The starting design is a nanobody modelled against an isochorismatase family protein from an unclassified Acinetobacter, possibly a single domain of that protein. All structures and outcomes here are computational predictions, and none comes from an experiment.

Target sequence: MSAPQNKQALIVLDMQNGLFHAPQPPFEAHQLLQNINQLIDYAHLKQIPVFAIRHVGSDHTPLASTSPLTQFIAELNIDHDLDQVLEKTRPNCFFQTNLEQRLKSLNIQELIVCGLKTEFCIDSTCRAAKDLRCN

Starting nanobody: QVQLQESGGGLVQPGGSLRLSCAASGRDVGGFFRSWFRQAPGKEREFVAVAINSDTKKFYADSVQGRFTVSRDDAKNTVYLQMNSLKPEDTAVYYCAITKMYGNEWDEAYWGQGTQVTVSS

This is the structural model for those sequences.
Amino acid sequence: MSAPQNKQALIVLDMQNGLFHAPQPPFEAHQLLQNINQLIDYAHLKQIPVFAIRHVGSDHTPLASTSPLTQFIAELNIDHDLDQVLEKTRPNCFFQTNLEQRLKSLNIQELIVCGLKTEFCIDSTCRAAKDLRCN
Amino acid sequence: QVQLQESGGGLVQPGGSLRLSCAASGRDVGGFFRSWFRQAPGKEREFVAVAINSDTKKFYADSVQGRFTVSRDDAKNTVYLQMNSLKPEDTAVYYCAITKMYGNEWDEAYWGQGTQVTVSS
Repeated sequence: MSAPQNKQALIVLDMQNGLFHAPQPPFEAHQLLQNINQLIDYAHLKQIPVFAIRHVGSDHTPLASTSPLTQFIAELNIDHDLDQVLEKTRPNCFFQTNLEQRLKSLNIQELIVCGLKTEFCIDSTCRAAKDLRCN
Repeated sequence: QVQLQESGGGLVQPGGSLRLSCAASGRDVGGFFRSWFRQAPGKEREFVAVAINSDTKKFYADSVQGRFTVSRDDAKNTVYLQMNSLKPEDTAVYYCAITKMYGNEWDEAYWGQGTQVTVSS
């Protein structure tokens, strides 16, 4: 009797030290983090795939992938055994990443997008996802 | 356009201290991150320290943790690196860099010309 459910993925954008702890921090940054971690915890409980995406620059620069600025903040509840981490070099999280391939391989039909700079990530599904930064 | 000028390098004995300064001119860089890098002969430039904001978030390479302190004076557009308990392996040209982490292009950084630090008995 139950209809098939849309398979979802949670996309966590750019929760990185340099963005979260910037001289002008995100509006209500600690509440945003708490809400994102609740979403991550829910996704883990429901076996919803979690993709954490961070923006990186060129090697040997202040924004290299090894820079403390580009690392995820320590307080983010990402589980490196369960969750997938992707690096991007442009605001568009699909550009030159394998994100689309990974989503298709899991038959994902709906994205829940949260984090920082969500307005730059082109969502191929409707905007039904919880976008805690833009709420 | 930004110009960066490092100063404060020199020759010091092991265990000694130096304070490097990097003054920025040309535009307001208050919204930029201030980093120190160093390059020893024959090696790639490596990260040393970054001040994300003036009071709370600073990060250091493992090799300098506990010995070096980064700080910034935004009124003077200047970042400092206090280097204590210096070791011969700290010998390098020290560069300051500033960059931004907002907008659509993150690859841009402004670099100073560097200041030599030599730790030798």

Residues are numbered sequentially along each chain, without an antibody numbering scheme. The nanobody's Phe33 in CDR1 and Val50, Ile52 and Phe59 in CDR2 cover the target's short helical stretches around Gly18, His21, Pro68 and Leu69. From CDR3, Met101 and Trp106 converge on target Leu63, while framework residues Phe37 and Trp111 flank target Pro62. Each round alters the working design, meaning the best so far. Substitutions are always in the nanobody, and target residues are identified as such.

Round one introduces Ile52Leu+Tyr102Glu, and predicted affinity rises. Leucine keeps isoleucine's contacts with target Asn17, His21 and Leu69, and Glu102, like the tyrosine, only grazes target Lys117. Elsewhere, Trp106 gains target Val56, while Asn53 loses its hydrogen bond to the target's His21 backbone. A better-fitting leucine or long-range attraction between glutamate and lysine could contribute, but the contacts single out neither. Both substitutions enter the working design.

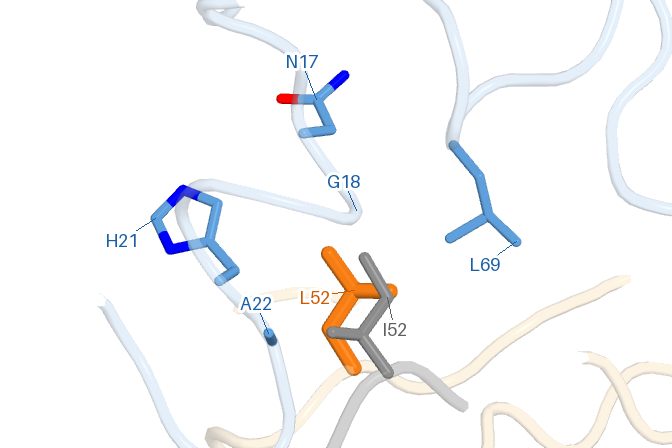
Ile52Leu beside target Asn17, His21 and Leu69, with the old side chain gray, the new one orange and target residues blue. Only one of the repeated predictions is pictured each time, with dashes for its possible hydrogen bonds; the text counts only contacts that most of the models share.

With Gly30Trp+Phe33Gln in round two, predicted affinity holds steady. In CDR1, Trp30 reaches target Gln24, whereas glycine only brushed target Pro23. Gln33 gives up the ring's contacts with target Ala22 and Pro23, but retains target Leu69 and hydrogen-bonds to the target's Gly18 backbone. The new interactions may offset the lost nonpolar surface. Neither substitution is kept.

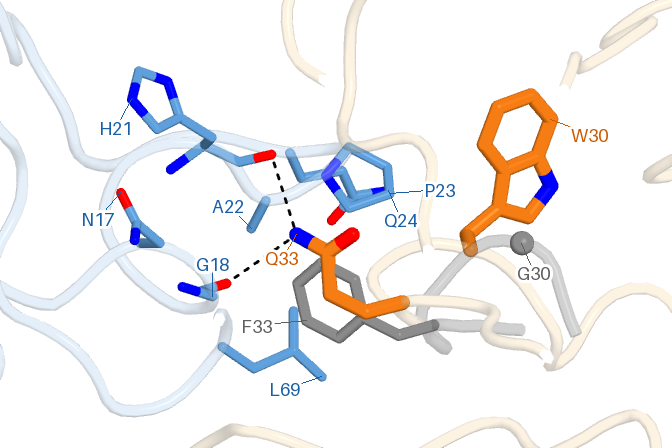
Gly30Trp and Phe33Gln with target Gly18, Pro23, Gln24 and Leu69.

Round three brings Gly103Pro+Asn104Glu to CDR3, and the modelled interface improves. Where glycine only skimmed target His55, proline rests against it and target Leu19, and its backbone hydrogen-bonds to that histidine. Position 104 stays peripheral, moving from the edge of target Pro91 to that of target His55. Trp106 also gains a backbone hydrogen bond to target Thr61. Proline plausibly stiffens the loop while adding nonpolar surface, though its effect is not isolated. Both substitutions are carried forward.

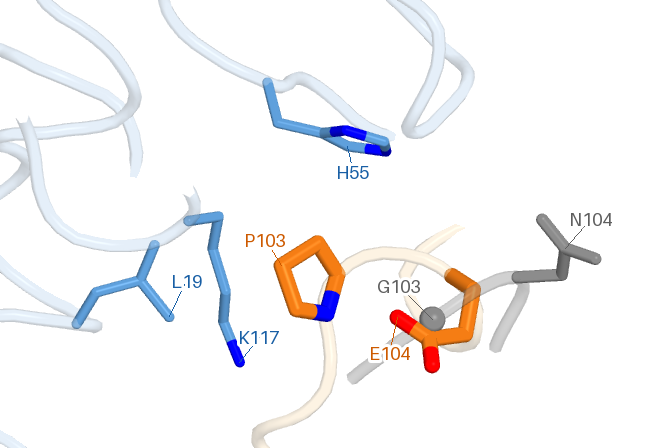
Gly103Pro and Asn104Glu near target Leu19, His55 and Lys117, with the old binder laid onto the new pose.

Phe32Tyr+Ala109Val, in round four, leaves the modelled interface about as good as before. Either ring at CDR1 position 32 merely grazes target Pro23. In CDR3, valine adds target Thr61 to alanine's contact with target Pro62, but Trp111 loses that proline and Trp106 its hydrogen bond. The extra bulk seems only to redistribute contacts, and the pair is set aside.

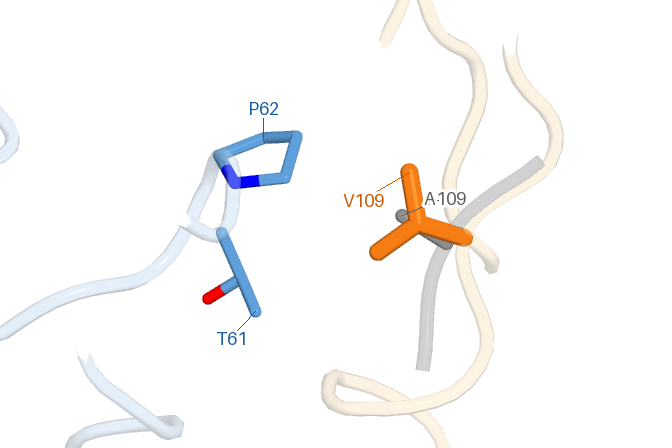
Ala109Val with target Thr61 and Pro62.

Round five tests Leu52Val+Asp107Met, and predicted affinity is essentially unchanged. The shorter valine still reaches target His21 and Leu69. In CDR3, methionine forfeits aspartate's hydrogen bonds to target Ser58 and only brushes target Leu63. Those bonds appear dispensable, perhaps because water can replace them. The working design stands.

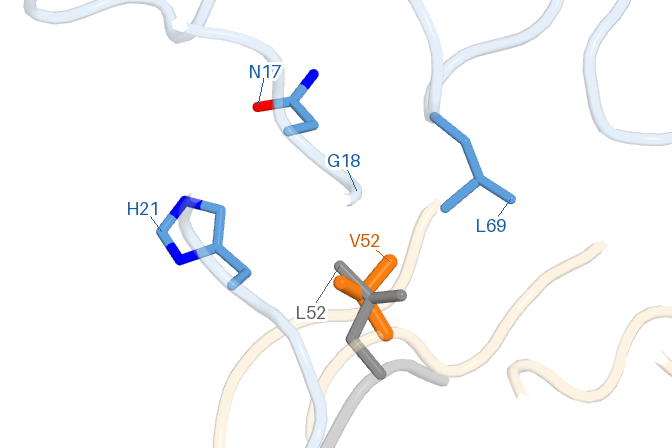
Leu52Val beside target His21 and Leu69.

After Lys57Ile+Trp106Lys in round six, predicted affinity falls. Isoleucine in CDR2 meets target His21 much as lysine did. Tryptophan, however, had lain against target Leu19, His55, Val56, Leu63 and Thr70, whereas Lys106 finds no lasting contact and the pose shifts. A flexible, charged chain is probably a poor replacement for a broad ring in this largely nonpolar site. The pair is dropped.

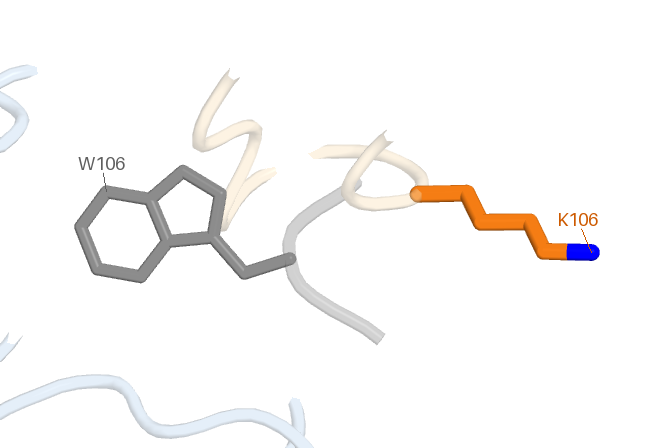
Trp106Lys, with the old binder laid onto the new pose and no target residue near enough to draw.

Round seven combines Asn53Pro+Lys57Ile, with no clear change in predicted affinity. In the working design, Asn53 of CDR2 again hydrogen-bonds to the target's His21 backbone and touches target Pro23. Proline does neither, while Ile57 keeps lysine's contact with the histidine. Both positions seem tolerant, which points to the loss of tryptophan as the problem in round six. Neither substitution is adopted.

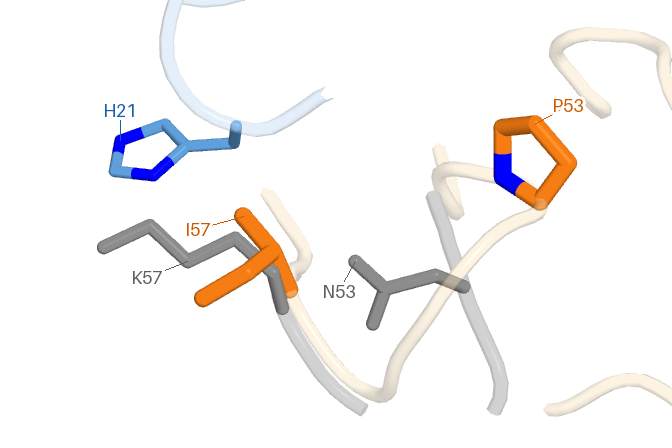
Asn53Pro and Lys57Ile near target His21, with the old binder laid onto the new pose.

Phe33Gly+Asn53Asp, in round eight, is predicted to impair binding severely. Glycine abandons the ring's contacts with target Gly18, Leu63 and Leu69, and aspartate loses asparagine's with target His21 and Pro23. Since glutamine was tolerated at 33 and proline at 53, an empty space at 33 is a plausible cause, although the new charge at 53 may also matter. Both are discarded.

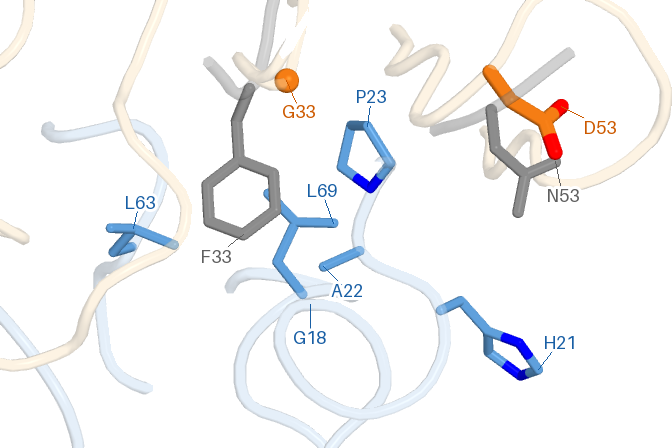
Phe33Gly and Asn53Asp with target Gly18, His21, Pro23, Leu63 and Leu69.

In round nine, Leu52Tyr+Phe59His makes the modelled interface deteriorate. Tyrosine adds target Asn17 to leucine's contacts, while histidine loses that residue and keeps only target Pro68. Pro103 also loses its hydrogen bond to target His55. Crowding at 52 or a smaller, more polar ring at 59 could be responsible, and the pair is not retained.

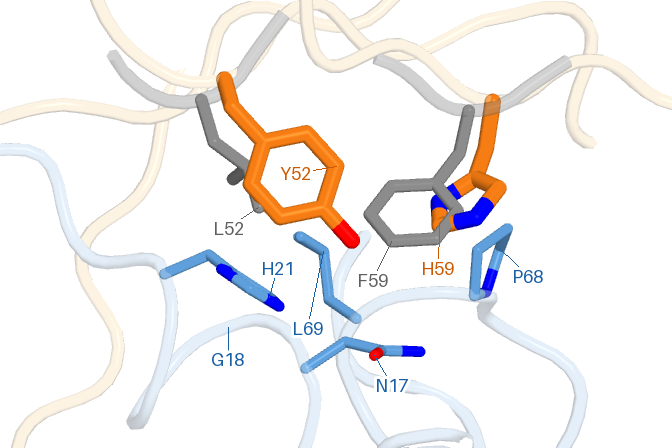
Leu52Tyr and Phe59His with target Asn17, His21, Pro68 and Leu69.

Round ten pairs Asn53Pro+Pro103Thr, and predicted affinity decreases. Pro53 touches target Pro23 but lacks asparagine's hydrogen bond. Thr103 relinquishes target Leu19 and His55, and Trp106 loses its bond to target Thr61. A new salt bridge from Lys57 to target Glu75 evidently does not compensate. Because Asn53Pro was tolerated in round seven, removing the CDR3 proline is the likelier cause. The working design is unchanged.

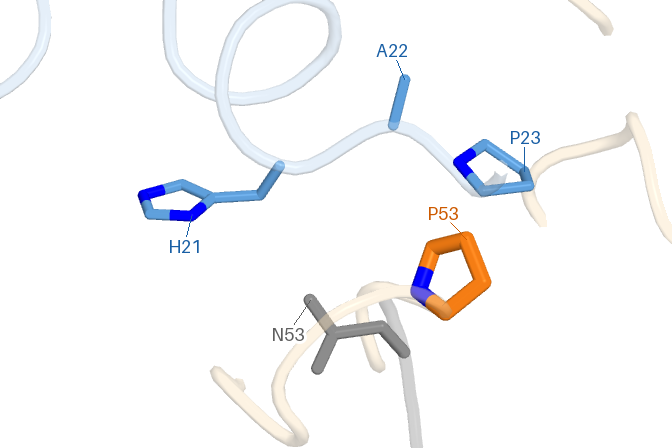
Asn53Pro near target His21, Ala22 and Pro23.

With Val50Trp+Leu52Tyr in round eleven, predicted affinity falls sharply. Tryptophan meets target Leu69 as valine did, but Phe33 loses that contact. Tyr52 leaves leucine's partners, target His21 and Leu69, for target Ala22 and Pro23 and a hydrogen bond to the target's Gly18 backbone. Such large neighbouring rings probably overfill the space around the target leucine. Neither is kept.

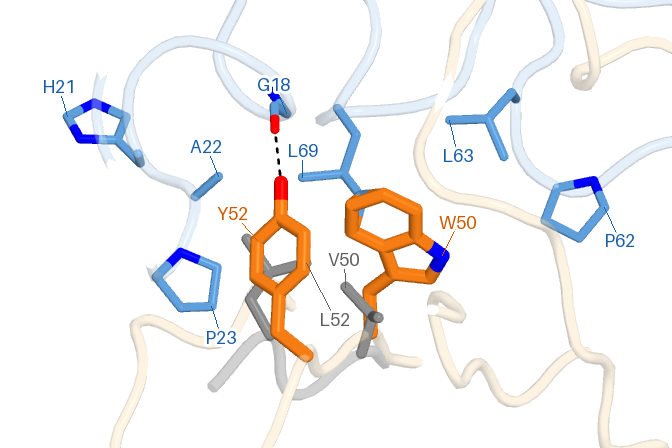
Val50Trp and Leu52Tyr with target Gly18, Ala22, Pro23 and Leu69, the old binder laid onto the new pose.

Round twelve introduces Asn53Ser+Phe59Tyr, and the modelled interface neither improves nor deteriorates. Serine loses asparagine's contacts with target His21 and Pro23. Tyrosine preserves phenylalanine's with target Asn17 and Pro68, hydrogen-bonds to the former and reaches target Leu69. A hydroxyl thus seems acceptable when the six-membered ring remains, but the pair is not adopted.

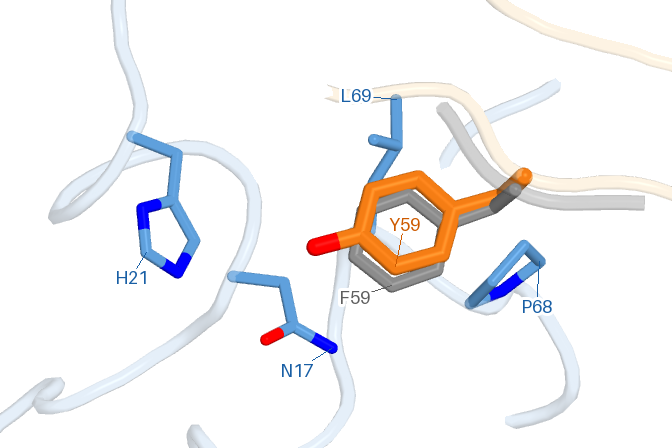
Phe59Tyr with target Asn17, Pro68 and Leu69.

Leu52Val+Phe59Val, in round thirteen, is predicted to impair binding. Val52 now only skims target His21 and Leu69, and Val59 keeps target Pro68 but loses target Asn17. Valine at 52 was tolerated in round five, so the fault probably lies with the missing ring at 59, or with shrinking both neighbours together. Both are dropped.

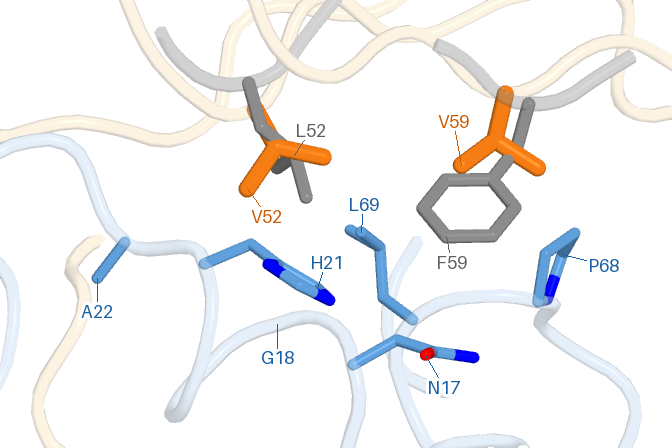
Leu52Val and Phe59Val with target Asn17, His21, Pro68 and Leu69.

Round fourteen applies Lys57Ile+Trp106Pro, and predicted affinity decreases. Ile57 again preserves the contact with target His21, but Pro106 holds none of tryptophan's partners, and Val50 and Leu52 slip off target Leu69. With both lysine and proline falling short at 106, the large ring appears to matter, possibly as an anchor for the wider interface. The pair is discarded.

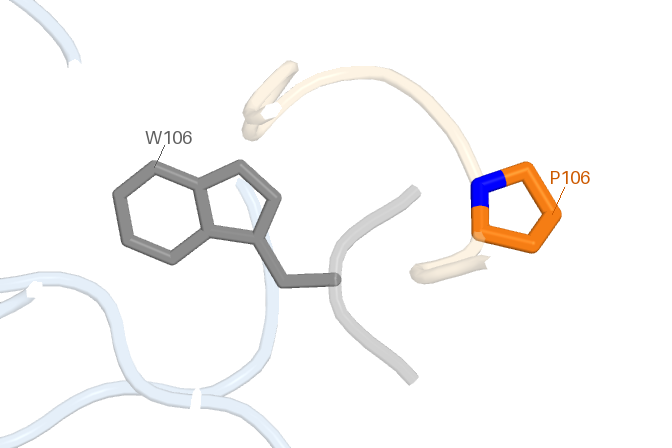
Trp106Pro, with the old binder laid onto the new pose and no target residue close enough to show.

With Val50Thr+Met101Ala in round fifteen, the modelled interface deteriorates. Threonine keeps valine's contact with target Leu69 but brings a hydroxyl to a nonpolar patch. Alanine loses methionine's reach to target Ala22 and Pro23, which Phe33 takes over, and only grazes target Leu19. Either substitution could account for the decline, and neither is retained.

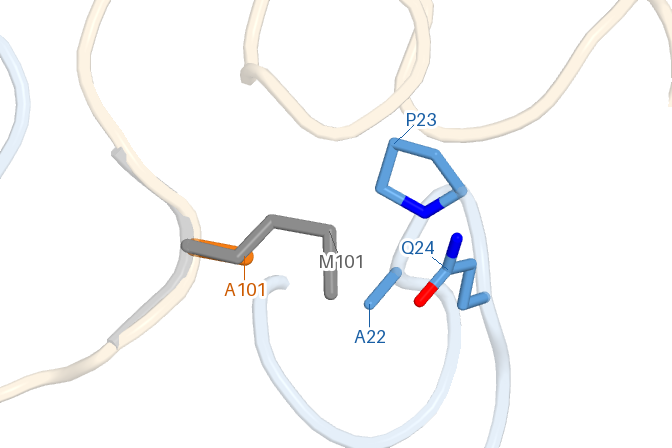
Met101Ala near target Ala22, Pro23 and Gln24.

The best design overall is that of round three, carrying Ile52Leu+Tyr102Glu+Gly103Pro+Asn104Glu. Its predicted affinity exceeds that of the starting nanobody, although the interface is modelled with only moderate confidence.

Final sequence: QVQLQESGGGLVQPGGSLRLSCAASGRDVGGFFRSWFRQAPGKEREFVAVALNSDTKKFYADSVQGRFTVSRDDAKNTVYLQMNSLKPEDTAVYYCAITKMEPEEWDEAYWGQGTQVTVSS

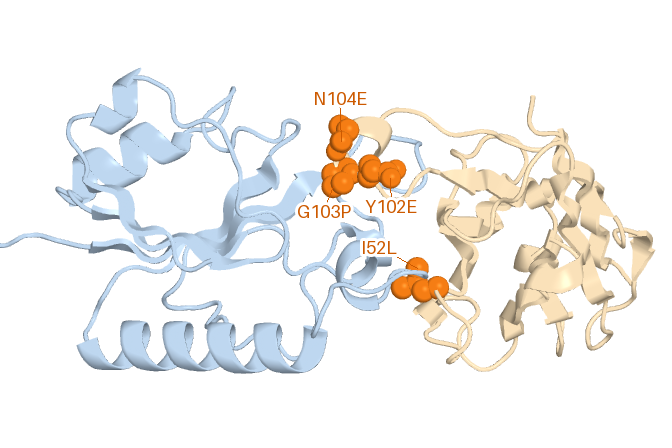
The whole final complex, with the target pale blue, the binder pale orange and side chains that differ from the start as orange spheres.

Against this target, the predictions favor close, largely nonpolar contact, though paired substitutions make each residue's role an inference. CDR3 does best with tryptophan at 106, against target Leu19, His55, Val56 and Leu63, and proline at 103, beside target His55. Around target Leu69, the preference is for compact aliphatic residues at 50 and 52 and a substantial side chain at 33, where phenylalanine or glutamine serves. Phenylalanine or tyrosine suits position 59, over target Asn17 and Pro68, and methionine is worth keeping at 101. Positions 53, 57 and 107 appear more forgiving, and extra hydrogen bonds or salt bridges do not guarantee higher predicted affinity. The changes to avoid are replacing Trp106 or Pro103, emptying position 33, shrinking the ring at 59 and crowding 50 and 52 with large aromatics.